Target sequence: MRLFSRFKNKGNFKLSIEDFTTEKDEYEVESVSFSGDFFDKFPQVDKEESRLRKAVLITKTAIVAIFGKDVEIRFDPTEITISEEKFVNQINSKLQWIAQNEHKINSRIAKKLLDLKNDSWLEENQAKLTKEQFITAITLKSISFFEDISCELIFDDGDLFWQHEIIANLSSKNKLTDASIRG

Starting binder sequence: SELMSMLKYFLEALEKMQPFFRDNKMYQKSVKRLKKLIEEGNEDKEELFDIFNKLAKARKRQSRRNPSIINAVNVLLAAIEILEEKVESS

Computed backbone of the complex, before any changes:
């Protein structure tokens, strides 16, 4: 049997807003004092808000199957100025692109971080990694979406960077604009 | 002008937040651009709107990565909305 072309739609994403769970988390925050002159010039601004030591973070989350595993996606509904239904449709389109471009995304992450691994993060007896070994080791964990439909991809590093997370930014035009480690 | 006075105190607030944005190039560049406009007395509407948009984007991303500053970021985002209205009405 010749390898027949498997045009594989790696995902048909038909999420609606009802597929998301709303999470509310209260947490301690930095108190920041701005000058009285600032508030005099901006009297509509809540003078006490920046001084509060607690905040509530609201996040909508869902689980999708992408790259062969369950991935958490999330967004902050308070940042969205269009209807949430329209925004989720844009997420569906972005997820489709991400699912169809796994190797391109991971190759661009490797282009930014492989030399860092090989120059500074090898163990004493470890051979340098190839690009394909780097790509095979990393695993997408979650995606955070912003209103302009750019997103932040968070990868498990496969211990390449000693349990740091890999953070990659994908622009609204599907360009990988940055990749770094966090930890 | 009133707008210029508002921009000066807004810049002071941006500089107060500087430690939280040390590695954010969009924020740093936008603060420098705004400071230059203020020093020149330049109220170019298109330049100011571009600066405000980039500051708003940089602040939202930073507060998401470091939520401990979210209340301060929200105050400054509200100030941007007021500034945008002032620029439009000028």
């Amino acid at each position: 049997m010749r390898l027949f072309s498997r045009f594989k739609n790696k995902g048909n994403f038909k999420l609606s807003i009802e597929d998301f769970t709303t999470e509310k988390d209260e947490y301690e925050v930095e108190s920041v004092s701005f000058s009285g002159d600032f508030f005099d010039k901006f009297p509509q601004v809540d003078k006490e808000e920046s001084r509060l030591r607690k905040a509530v973070l609201i996040t909508k989350t869902a689980i999708v199957a992408i790259f062969g595993k369950d991935v958490e996606i999330r967004f902050d509904p308070t940042e969205i100025t269009i209807s949430e239904e329209k925004f989720v449709n844009q997420i569906n389109s972005k997820l489709q692109w991400i699912a169809q471009n796994e190797h391109k995304i991971n190759s661009r992450i490797a282009k930014k971080l492989l030399d860092l691994k090989n120059d500074s993060w090898l163990e004493e007896n470890q051979a340098k990694l190839t690009k394909e070994q780097f790509i095979t080791a990393i695993t997408l964990k979650s995606i955070s979406f912003f209103e302009d439909i750019s997103c932040e991809l968070i990868f498990d590093d496969g211990d390449l960077f000693w349990q740091h997370e890999i953070i990659a930014n994908l622009s609204s035009k599907n360009k990988l604009t940055d990749a770094s480690i966090r930890g | 002008s009133e707008l210029m006075s508002m921009l000066k105190y807004f810049l002071e607030a941006l500089e107060k937040m500087q430690p939280f944005f040390r590695d954010n190039k969009m924020y740093q560049k936008s603060v420098k651009r705004l400071k230059k406009l203020i020093e020149e007395g330049n109220e170019d509407k298109e330049e100011l709107f571009d600066i405000f948009n980039k500051l708003a984007k940089a602040r939202k991303r930073q507060s998401r990565r470091n939520p401990s500053i979210i209340n301060a970021v929200n105050v400054l985002l509200a100030a941007i909305e007021i500034l945008e209205e002032k620029v439009e009405s000028s």

The target was a DUF2262 domain-containing protein from Flavobacteriaceae, and the binder was a helical miniprotein of 90 residues. At the start, binder helices 1 and 4 covered a hydrophobic patch formed by target V32, F34, F38, F42 and V45. Helix 3 lay beside target F146, among the target's acidic E79, D148 and E152. All structures and outcomes described here were computed, not measured.

Bearing M17L, A56K and R61Q, the first design was predicted to bind more strongly than the starting sequence. In helix 1, leucine kept methionine's contacts with target V32 and F34. In helix 3, K56 found no steady partner, and Q61 gave up arginine's contacts with target F146 and S150. Salt bridges to target D148 and E79 also disappeared, so the contacts did not explain the gain. This design became the parent sequence.

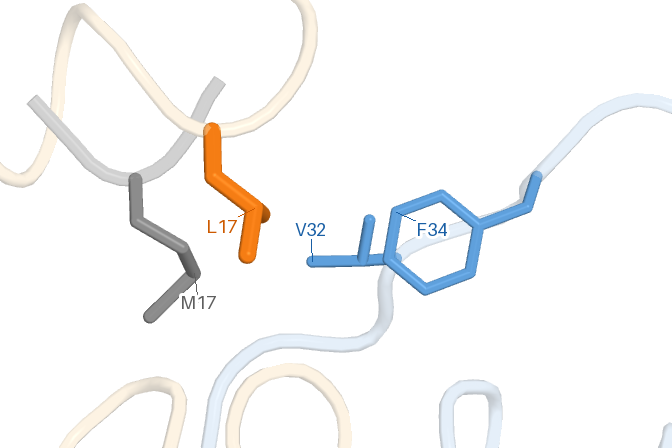
M17L beside target V32 and F34, with the old side chain in gray, the new one in orange and target residues in blue. The close-ups each come from a single predicted structure, whose polar contacts are dashed; the text goes by what most predictions agree on, which may be fewer bonds.

The A13L mutation was flagged for a large drop in predicted affinity. The helix 1 alanine had rested against target F34 and F38, and with leucine the binder could not be placed reliably. The aromatic rings probably left room for little more than a methyl group. The parent sequence was kept.

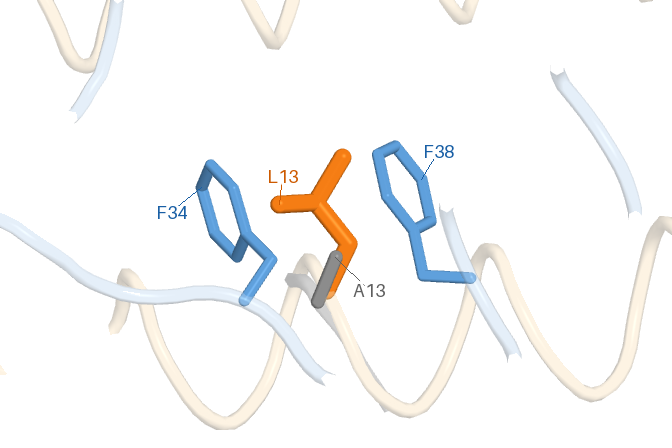
A13L laid onto the parent's pose, with target F34 and F38.

If given M6F, F20A and L76F, the binder was expected to bind far less strongly. In the parent, M6 and F20 of helix 1 had touched target K41, F42 and E30, while L76 of helix 4 met target F34 and F38. No dependable pose emerged for the variant. Crowding by the new rings or loss of the old one could have been responsible, and the set was dropped.

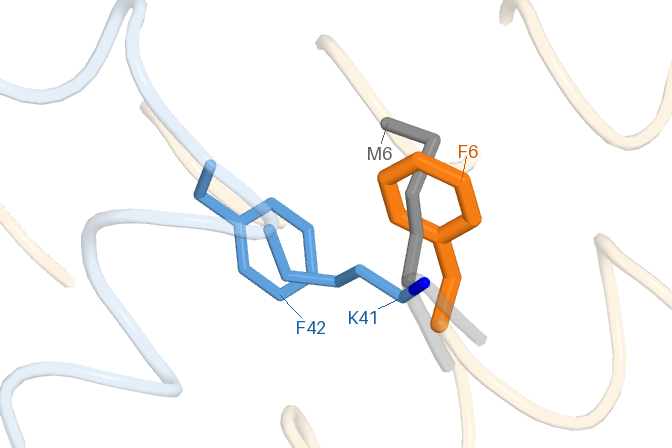
M6F with target K41 and F42.

In the N71I, A72S and I82T variant, the modelled interaction was weakened. All three lay in helix 4. Isoleucine exchanged asparagine's hydrogen bonds to the backbone of target L52 and K54 for packing against target V29, S50, L52 and A55. Binder S72 bonded to the backbone of target V32 but lost alanine's nonpolar contacts, and T82 stayed on target F42 while bonding to target Q44. The new hydroxyls may not have repaid the cost of shedding water. The parent sequence stood.

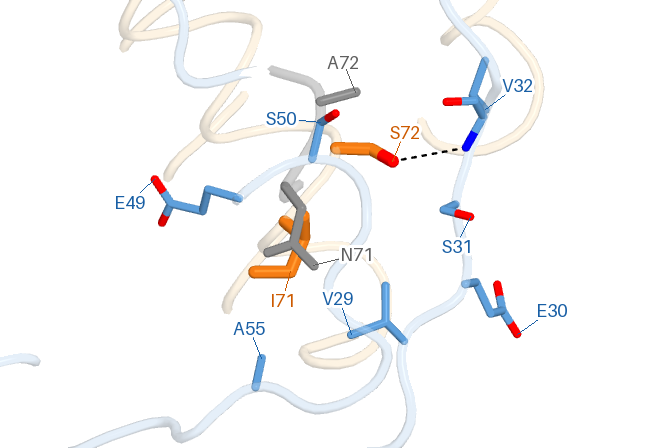
N71I and A72S among target V29, V32, E49, S50 and A55.

The predicted outcome of K57I and K60A was a gain in binding. These helix 3 lysines had made little or no contact with the target. Afterwards, I57 leaned on target D148 and A60 on target F146. Nearby, binder R64 regained its salt bridge to target E79 and bonded to the backbone of target F145, while binder R65 bonded to target N169. Shorter, nonpolar side chains plausibly let the helix settle closer. Both mutations entered the parent sequence.

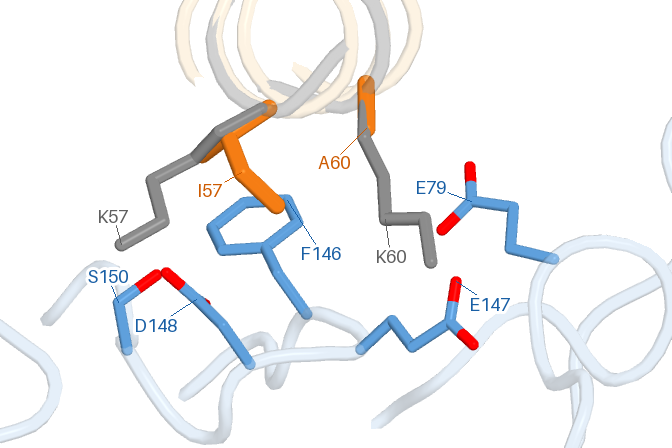
K57I and K60A near target E79, F146, E147 and D148, with the old binder laid onto the new pose.

Bearing Y9A, L17M and V75A, the binder was predicted to bind much less strongly. Its position on the target became uncertain. Binder Y9 had lain along target D37 and K41, and V75 of helix 4 had nestled among target F34, F38, V45, E49 and S50. Since L17M merely restored the starting residue, the truncations to alanine were the likelier cause. None was retained.

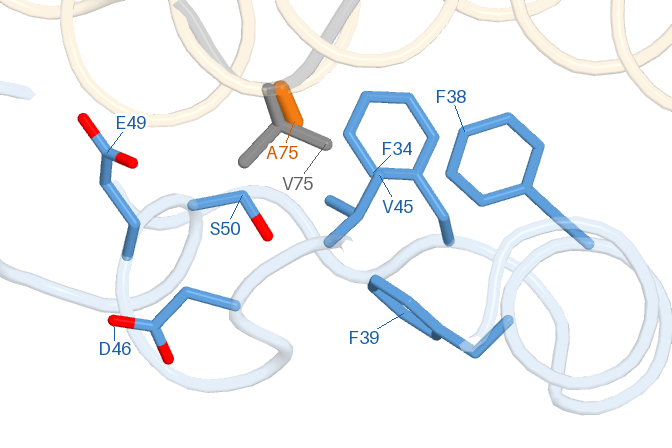
V75A laid onto the parent's pose, with target F34, F38, V45, E49 and S50.

For Y9E, N71I and A72N, predicted affinity came out about level. Binder E9 still touched target D37 and K41, although it brought a negative charge close to the aspartate. Binder I71 again traded hydrogen bonds for packing, while N72 bonded to the backbone of target E30 and V32. Gains and losses may have cancelled, and the parent sequence was unchanged.

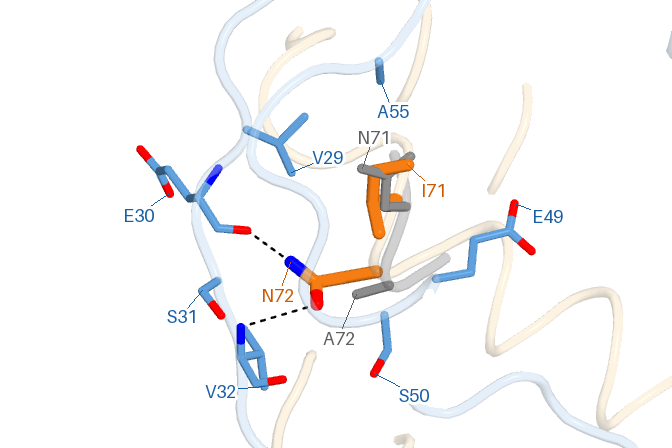
N71I and A72N among target V29, E30, V32, S50 and A55.

If changed by Y9P, E12L and A79V, the binder was expected to bind about as strongly as before. In helix 1, proline kept contact with target K41 but not D37, and leucine lost glutamate's hydrogen bond to target S35. In helix 4, valine met target F38 and F42 just as alanine had. The design was not adopted, but it suggested that binder Y9 was dispensable, pointing to V75A in the earlier loss.

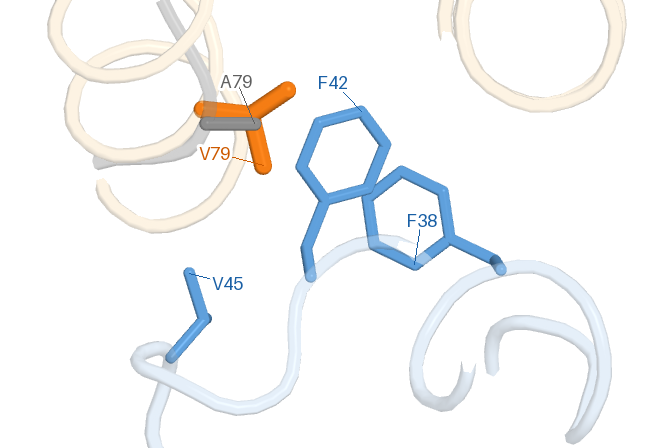
A79V with target F38, F42 and V45.

In the E81R variant, the computed interaction was strengthened. The helix 4 glutamate had lacked a steady partner, and arginine only grazed target T78, E79 and T81. Reversing the charge near an acidic surface probably helped even without close pairing. Elsewhere, binder K56 gained a salt bridge to target E147, though binder R65 came near the like-charged target R182. E81R joined the parent sequence.

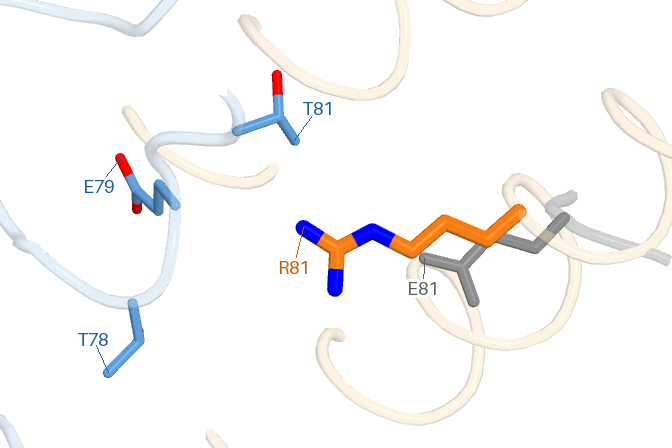
E81R with target T78, E79 and T81.

The predicted outcome of A72N and A78I was a loss of binding strength. Binder N72 again bonded to the backbone of target E30 and V32 while leaving target F34. Further along helix 4, I78 reached target Q44 as well as V45. However, binder V75 lost target S50, and binder E2 lost its salt bridge to target K41. The added bulk may have shifted the helices, and both alanines were kept.

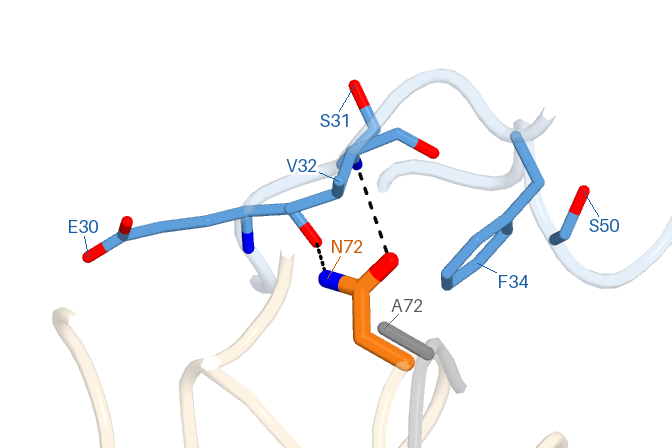
A72N with target E30, S31, V32 and F34.

Bearing M6Q, R64Q and N71V, the binder was predicted to bind with little change in strength. Binder Q6 stayed on target F42 and added a hydrogen bond to the backbone of target K41. Position 64 of helix 3 remained only loosely engaged, and V71 replaced asparagine's hydrogen bonds with packing against target V29 and S50. A compact nonpolar residue seemed tolerable there, but the parent sequence was not replaced.

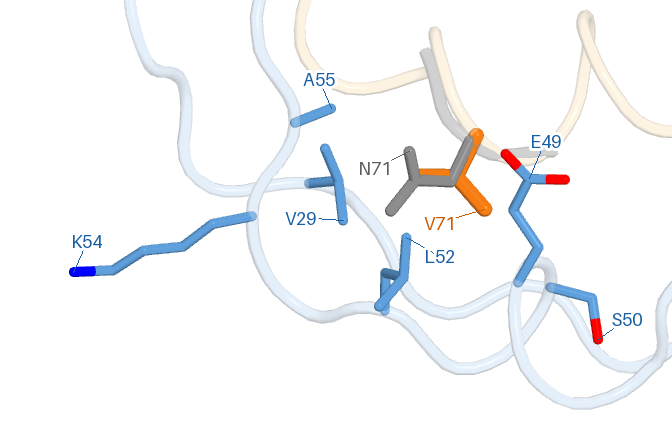
N71V with target V29, E49, S50, L52 and K54.

The R64Y and N71H pair was flagged for lower predicted affinity. Tyrosine spread over target R74, F75, S144 and F146 and bonded to the backbone of target D76. Histidine kept the backbone bond to target K54 but not those to target E49 and L52. Binder K56 and I57 also parted from target E147 and F146, respectively, so accommodating the rings may have disturbed helix 3. Neither mutation went forward.

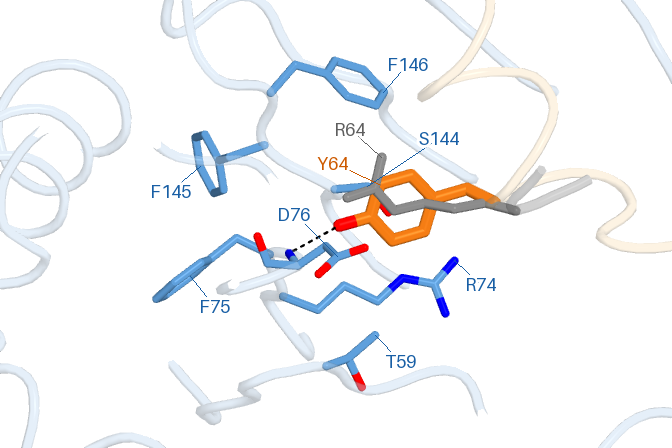
R64Y with target R74, F75, D76, S144 and F146.

If given S68R and I82K, the binder was expected to bind less strongly. In the loop before helix 4, R68 preserved the backbone-to-backbone hydrogen bond with target E30 and added a salt bridge to it. Binder K82 still lay on target F42 and Q44, but placed a charge beside the aromatic ring, which may have cost more than the salt bridge returned. The parent sequence stayed in place.

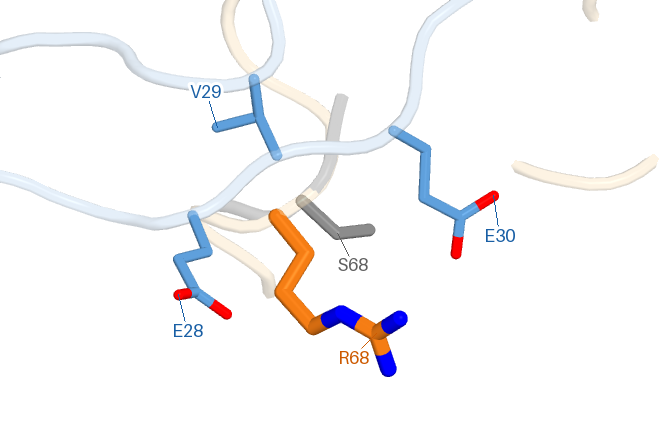
S68R with target E28, V29 and E30.

In the S5D, K16Y and S68Y variant, the modelled interaction was weakened. In helix 1, D5 turned a hydrogen bond with target K41 into a salt bridge, and Y16 added contact with target F34. In the loop, Y68 added packing against target V29 and E30. Meanwhile, binder E2, E12 and I57 lost their respective contacts with target K41, S35 and D148. The local gains may have come at the expense of the wider fit, and the design was set aside.

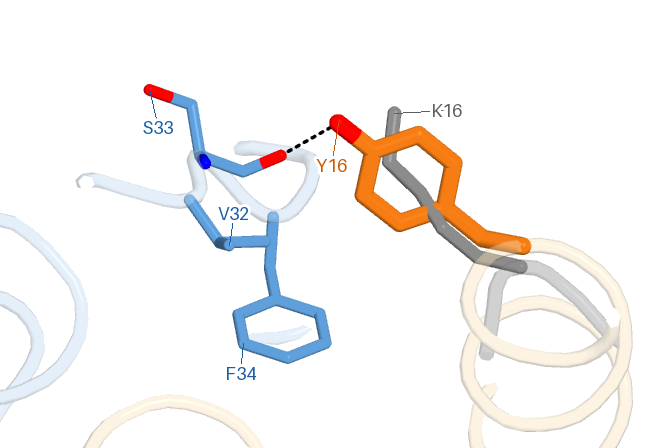
K16Y with target V32, S33 and F34.

The predicted outcome of N71Y and A78M was a large loss of binding strength. Tyrosine still touched target E49 but made none of asparagine's hydrogen bonds to the target backbone, nor the packing against target V29 that isoleucine and valine had offered instead. Binder M78 simply kept alanine's contact with target V45. An oversized ring at position 71 was a plausible cause, though methionine could have contributed. Both were discarded.

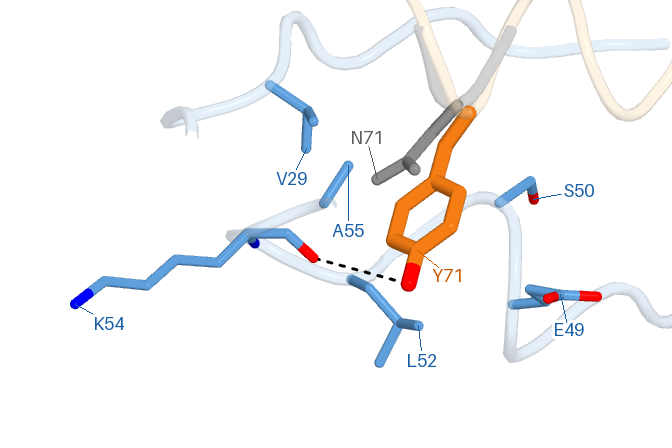
N71Y with target V29, E49, L52 and K54.

Bearing V75M alone, the binder was predicted to bind with essentially unchanged strength. Methionine retained target F34, V45 and S50, left target F38, and reached target F39 and E49. The pocket apparently accepted a longer, flexible hydrophobic side chain without rewarding it, so valine remained.

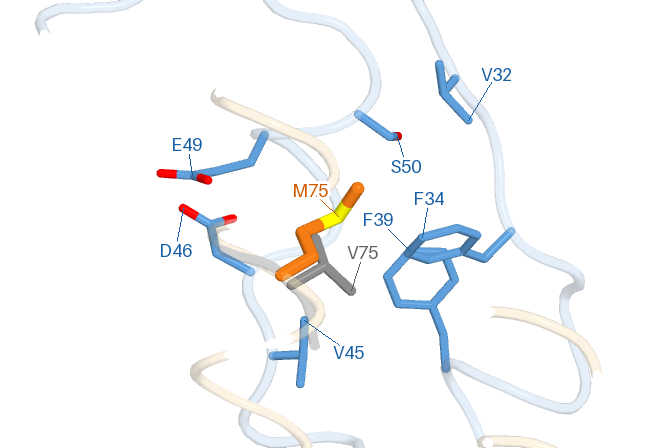
V75M with target F34, F39, V45, E49 and S50.

The best design overall carried M17L, A56K, K57I, K60A, R61Q and E81R. It had a confidently modelled interface and was predicted to bind far better than the starting binder.

Final binder sequence: SELMSMLKYFLEALEKLQPFFRDNKMYQKSVKRLKKLIEEGNEDKEELFDIFNKLKIARAQQSRRNPSIINAVNVLLAAIRILEEKVESS

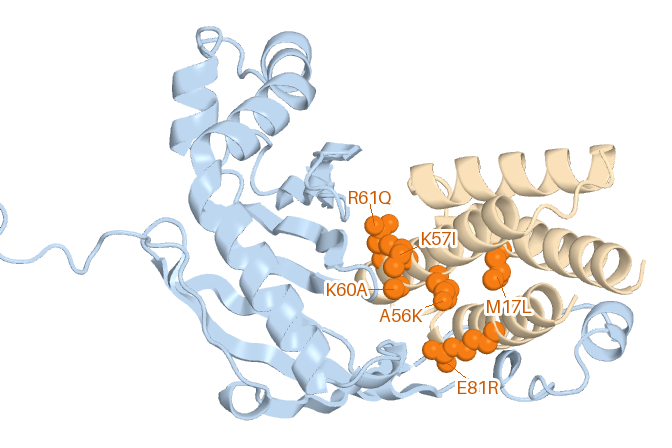
The final complex, with the target in pale blue, the binder in pale orange and side chains that differ from the start as orange spheres.

The predictions favored a close nonpolar fit over target V32, F34, F38, F42 and V45, supplied by binder A13, L17, A72, V75, A78, A79 and I82. The clearest size limit was at position 13, where leucine alone caused a large loss. Position 75 accepted valine or methionine, but probably not alanine. Evidence from combined mutations, and thus less certain, favored alanine at 72 and 78, isoleucine over threonine or lysine at 82, and serine at 68. Position 71 suited asparagine bonded to the target backbone, with valine or isoleucine as possible alternatives, whereas designs with a ring there fell behind.

The predicted gains came mostly away from that patch. They favored nonpolar I57 and A60 over lysines beside target F146, and arginine over glutamate at binder position 81, near target E79. The main things to avoid were bulky residues at snug positions and reliance on a new hydrogen bond or salt bridge alone, since several designs gained such bonds and were still predicted to bind less well.